Scientist: The target is an Rrf2 family transcriptional regulator from the Terrabacteria group: MRVSSRADYGVRALFDLATRAGRGPVHSKEIAARQDIPEAYLHQVLGALGRAGLIKSTRGPLGGHELALQPAEISVYDILAALDGVDRQPHPHPDGIGATDIVHEIWHELQERIESQLRSITLETLVERQTGRQPNANYSI

The starting minibinder is: SKEIIEGLEKLIQEFEEMIEETKNMIEEKKKNGKLSVLLEVILEIYEKQLENLYKILEEAEEEYRRNQ

Predicted complex (target, then binder):
């Protein structure tokens, strides 16, 4: 469950869309500039978010990107699944090193608890934490 | 048993390494004037689970001592 640069850029893009919700579609170039994301990499990230149903994208000069769901409906788990596939095998499981059945059960319970916590934390929560932390600064993730 | 304790210690060590890596990523971003709320949330989750693992290890060690 390691956080990649892809996931970090994805959260930056979603933050930008959340703070501009209700103002119409946002062009990728504007997101890239505000959030300091390489534009080519941003296109890959936005594609993955669109395939996961987290954003809507519209072509043309009046088009752009916008959230497909309310920020409170988008969990951190959803974001990580869309960008990194939060499959539990980012590192060797303890059973590869001779762990007992009890240790394997503890490992599985731990993974379930982590997933539950990730599902309970939303994009809305991330936005609130970010804006509450830097009330006097220029907002950029 | 002693095998359970050793397995828990290895699991804790892996979690401690992940926590340290996450802290290093947070500090690197701070040096560049950037913040990552995602990394901070992930770190908080990891730290809470490490506390749970230490409690489980302590219980396993106590049970082992009772059975000596």

Colleague: All structures and binding effects here are computed, not measured.

Scientist: With that binder as the template, what does E21Q/M25I do?

Colleague: Predicted binding is unchanged, so the template stays. Q21 gives up a salt bridge to target R2, and I25 loses a faint contact with target V3. Neither interaction seems essential.

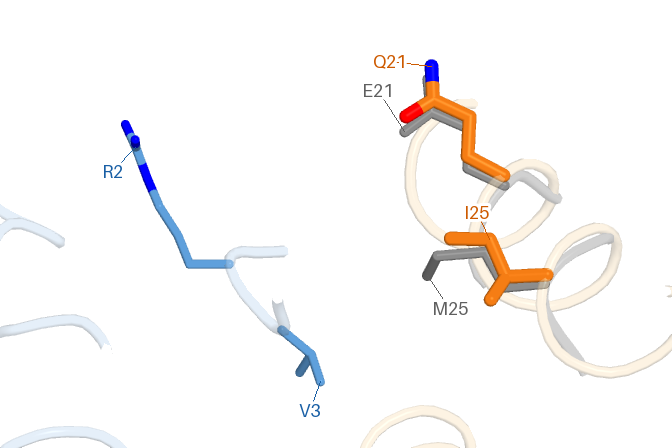
E21Q/M25I near target R2 and V3, with old side chains gray, new ones orange and target residues blue. Only one of the repeated predictions is pictured each time, with dashes for its possible hydrogen bonds; a bond that most other predictions lack is treated as absent in the text.

Scientist: How about K29H/N52R?

Colleague: It outperforms in silico and becomes the template. K29 paired with target D8 but sat near the target's positive R12; H29 only grazes both, perhaps easing repulsion. The longer R52 rests against target R113 despite their like charges. Either mutation could be responsible.

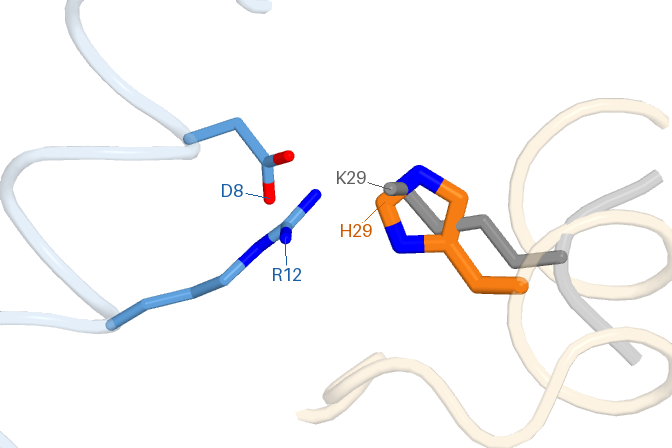
K29H beside target D8 and R12.

Scientist: And I45E/L53A, in the second helix?

Colleague: It ties in silico and is set aside. E45 keeps contact with target I114 and Q117 but loses L118 and I121. L53 only brushed the target, so shortening it probably costs little.

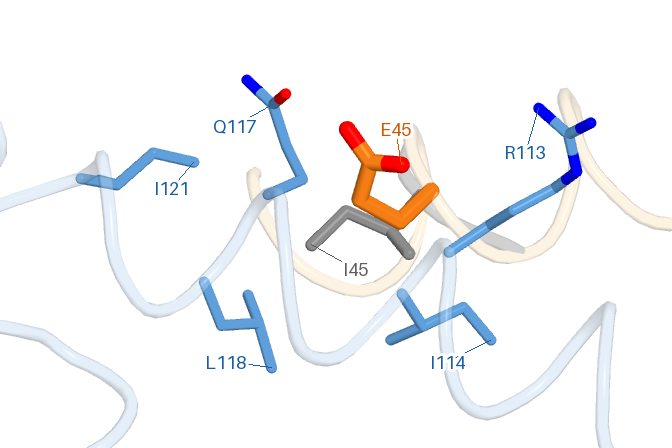
I45E among target I114, Q117, L118 and I121.

Scientist: What happens with F15N/E40D?

Colleague: It is predicted to bind worse. The binder's F15 ring lay against target P92, L110 and I114, where small, polar asparagine finds no lasting contact. The shorter D40 also loses a salt bridge to target R133. Both losses may matter.

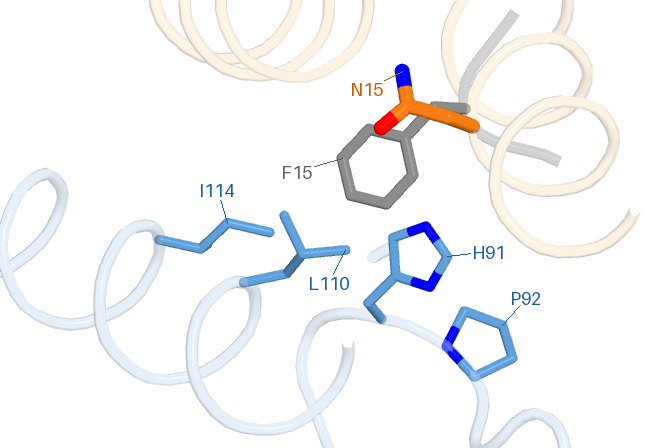
F15N near target P92, L110 and I114.

Scientist: What does I4T/Y46F give?

Colleague: No change in affinity is expected. T4 loosens its contact with target I102. Lacking the hydroxyl, F46 loses a hydrogen bond to the backbone of target P90 and leans on target M1 instead.

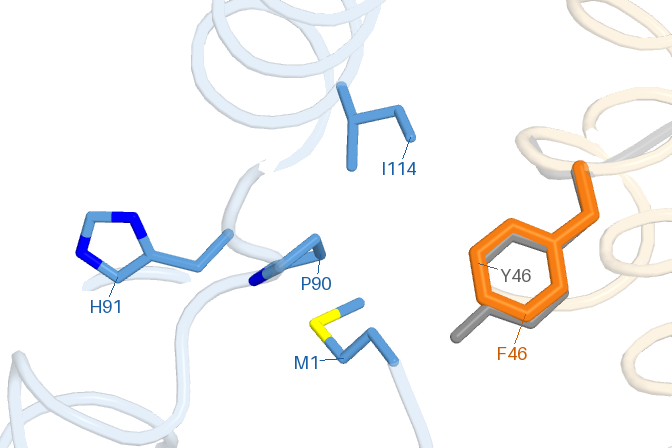
Y46F with target M1, P90, H91 and I114.

Scientist: And L8I/H29R?

Colleague: It matches the template in silico. I8 covers target I106 as leucine did. R29 restores the salt bridge to target D8, but also the like charge near target R12, and these may cancel.

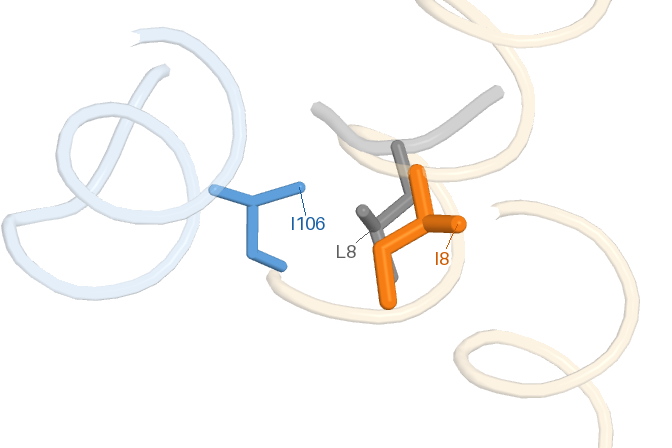
L8I beside target I106.

Scientist: How does E40D/R52D fare?

Colleague: The pair is expected to reduce affinity. D52 forms a salt bridge with target R113 in place of arginine's packing, while D40 again loses target R133. Complementary charge at one site apparently does not cover the losses.

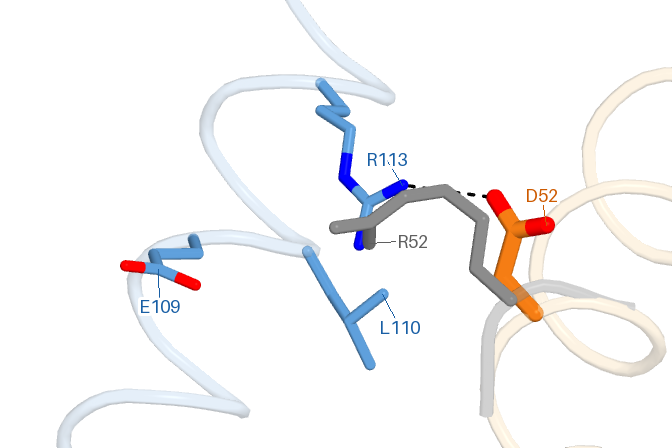
R52D near target E109, L110 and R113.

Scientist: What about E21L/E44Q?

Colleague: It is predicted to diminish binding. Both salt bridges go: L21 hardly reaches target R2, and Q44 holds target R129 by a hydrogen bond instead. Since losing the R2 bridge was tolerated earlier, E44Q is the likelier cause, though it is not isolated.

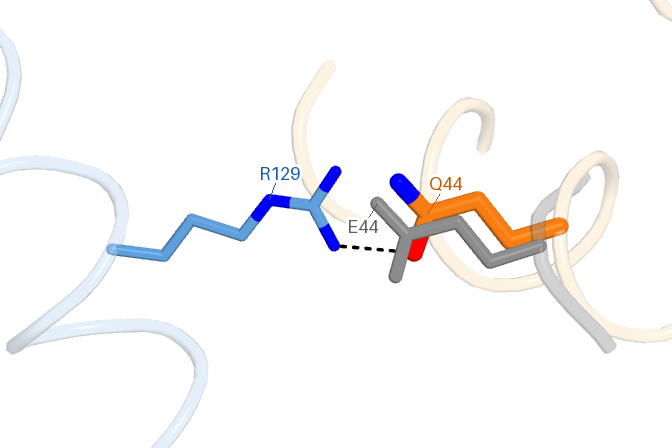
E44Q beside target R129.

Scientist: And E3M/Y46F?

Colleague: Predicted binding holds steady. Binder position 3 exchanges a glancing contact with target T100 for one with I97. F46 again drops its hydrogen bond, and nonpolar contacts with target M1 and I114 may compensate.

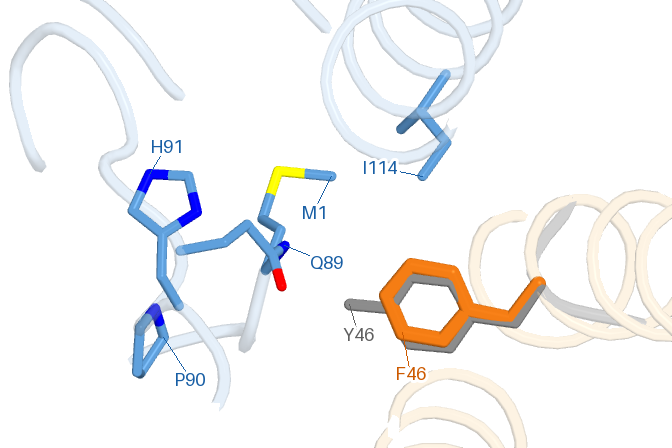
Y46F among target M1, P90, H91 and I114.

Scientist: What comes of L8Y/L35S?

Colleague: This trial underperforms in silico. Y8 still meets target I106. In the binder's loop, L35 nestled against target R12, F15 and Q130, whereas serine offers only a hydrogen bond to Q130. Lost packing is a plausible cause, though the bulkier Y8 may contribute.

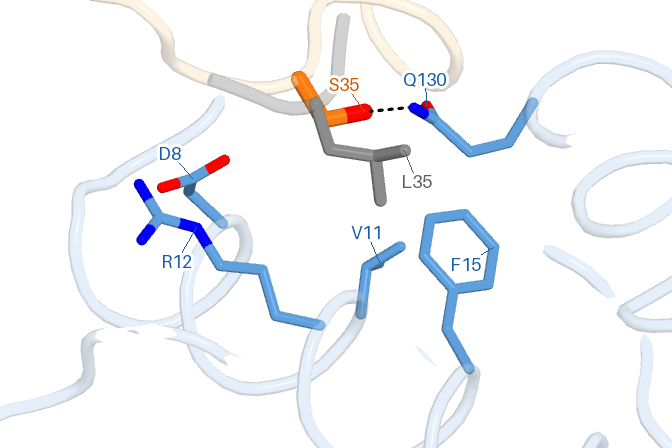
L35S near target R12, F15 and Q130.

Scientist: How about I42L/Y46W?

Colleague: Expected affinity is about the same. L42 sits more closely against target V3, while W46 trades the hydrogen bond to target P90 for contact with M1. Position 46 seems to accept various aromatic rings.

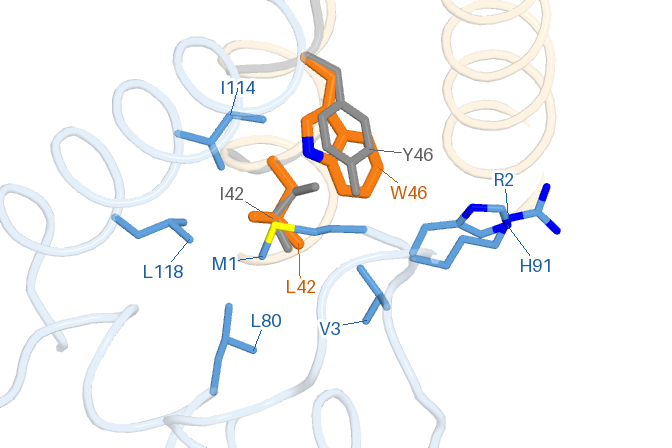
I42L/Y46W with target M1, V3, L80 and L118.

Scientist: And F15Y/K34I?

Colleague: It comes out level in silico. Y15 retains target L110 and I114 and adds a hydrogen bond to Q111. I34 removes a positive charge near target R12 and spreads over target V11, R12, F15 and L126. However, binder L35 loses its contacts with R12 and F15 there, possibly offsetting that gain.

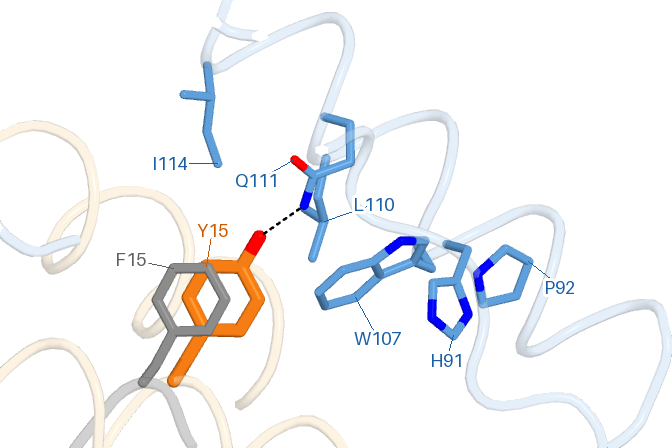
F15Y near target P92, L110, Q111 and I114.

Scientist: What does Y46W/K48E do?

Colleague: It leaves predicted binding as it was, so the template still carries only K29H/N52R. W46 again settles against target M1, and E48 gains a hydrogen bond to target Q117 without evident benefit.

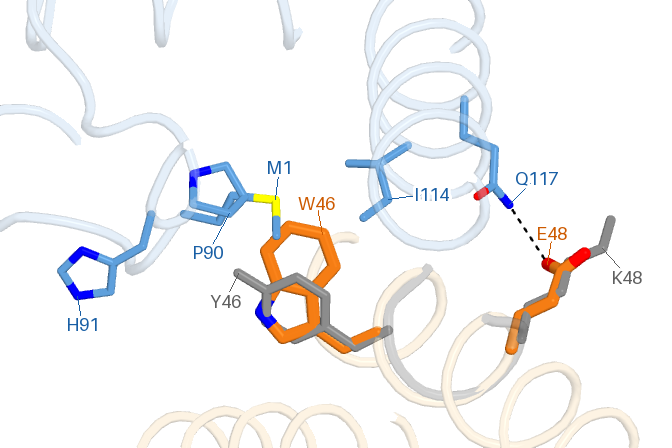
Y46W/K48E with target M1, P90 and Q117.

Scientist: And L39F/Q49E?

Colleague: It is predicted to boost binding, and both mutations join the template. F39 keeps target V3 and also reaches D8. E49 preserves glutamine's packing and its hydrogen bond to target Q117, adding a salt bridge to target R113. Binder H29 also gains hydrogen bonds to target D8 and R12. The credit cannot be divided between the mutations.

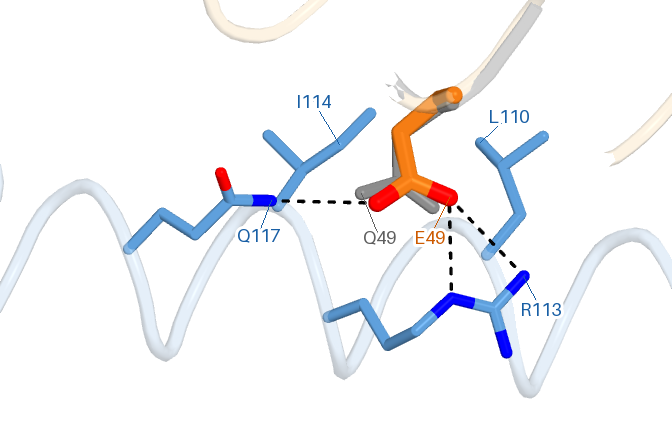
Q49E among target L110, R113, I114 and Q117.

Scientist: What about K34R/E40D?

Colleague: No shift in affinity is predicted. R34 gains a salt bridge to target D36 but remains near the target's positive R12. In this template E40 already lacks its bridge to target R133, so shortening it presumably costs little.

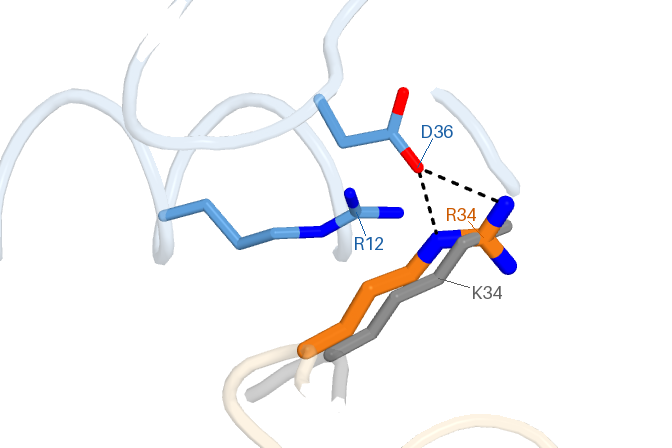
K34R beside target R12 and D36.

Scientist: How does E14F/N24D fare?

Colleague: It performs like the template in silico. F14 exchanges target P92 for P94 and W107, with no apparent net gain. Binder position 24 makes no lasting target contact either way.

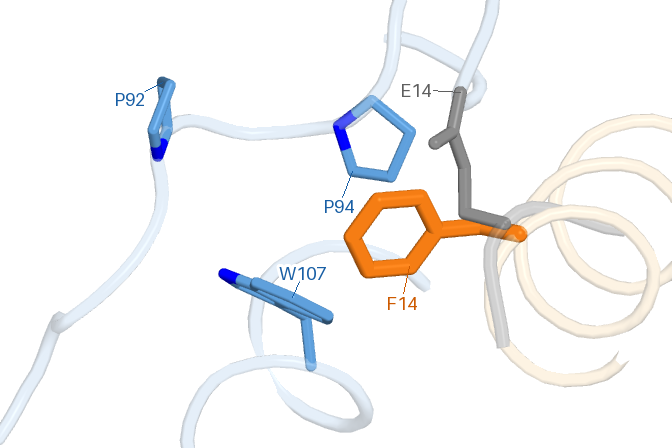
E14F near target P92, P94 and W107.

Scientist: And I45F/I56R?

Colleague: It is predicted to bind far worse. F45 shifts from target I114 toward I121, and binder E49 loses its hydrogen bond to target Q117. R56 still touches target I106, but brings a charge to that nonpolar side chain. Since glutamate was tolerated at 45, any trouble there is probably the ring's bulk. Either mutation could dominate.

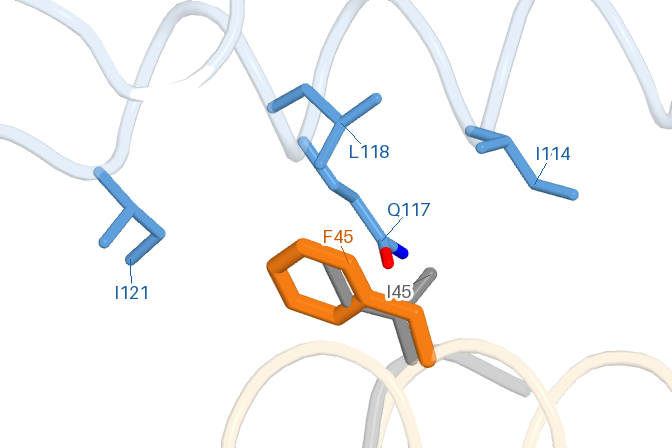
I45F among target I114, Q117, L118 and I121.

Scientist: What happens with E49Q/R52H?

Colleague: Predicted affinity stays about the same. Q49 replaces the salt bridge to target R113 with a hydrogen bond. H52 stays against R113 without the like charge and hydrogen bonds to target E109. These effects may balance, or the bridge may matter little.

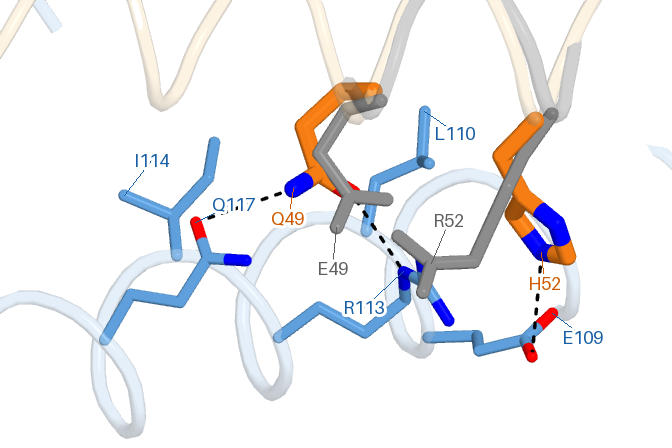
E49Q/R52H with target E109, R113 and Q117.

Scientist: Which design is best overall?

Colleague: The template carrying K29H/L39F/Q49E/N52R, which is predicted to bind better than the start and has a confidently modelled interface: SKEIIEGLEKLIQEFEEMIEETKNMIEEHKKNGKLSVLFEVILEIYEKELERLYKILEEAEEEYRRNQ

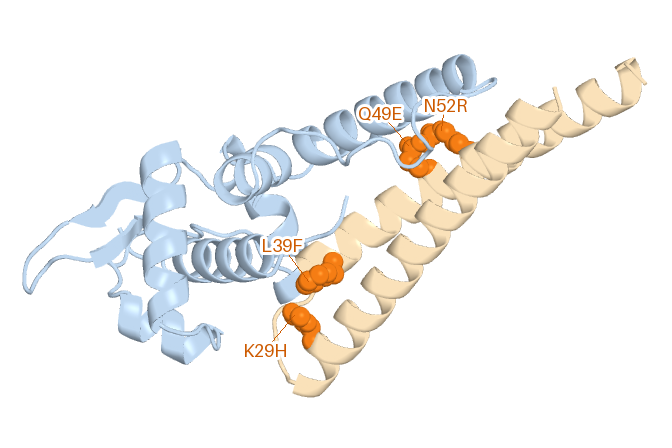
The whole complex, with the target pale blue, the binder pale orange and side chains that differ from the start as orange spheres.

Scientist: What does this target want from a binder?

Colleague: The predictions favor broad nonpolar contact supported by a few polar partners, though paired mutations make each position's role an inference. Binder L8, L11, I56 and an aromatic ring at 15 cover the target helix bearing I106, W107, L110 and I114. Binder L35, V37, L38 and V41 cover the region around target V11, F15 and L126. Position 46 accepts tyrosine, phenylalanine or tryptophan.

They also favor glutamate at binder 44 facing target R129, along with the two retained pairs. Each pair places one side chain near target D8, histidine at 29 or phenylalanine at 39, and one against target R113, arginine at 52 or glutamate at 49.

The changes to avoid, at least in the pairings tried, are small polar residues at binder 15 or 35, a neutralized 44, aspartate at 52, and above all a bulky ring at 45 combined with arginine at 56.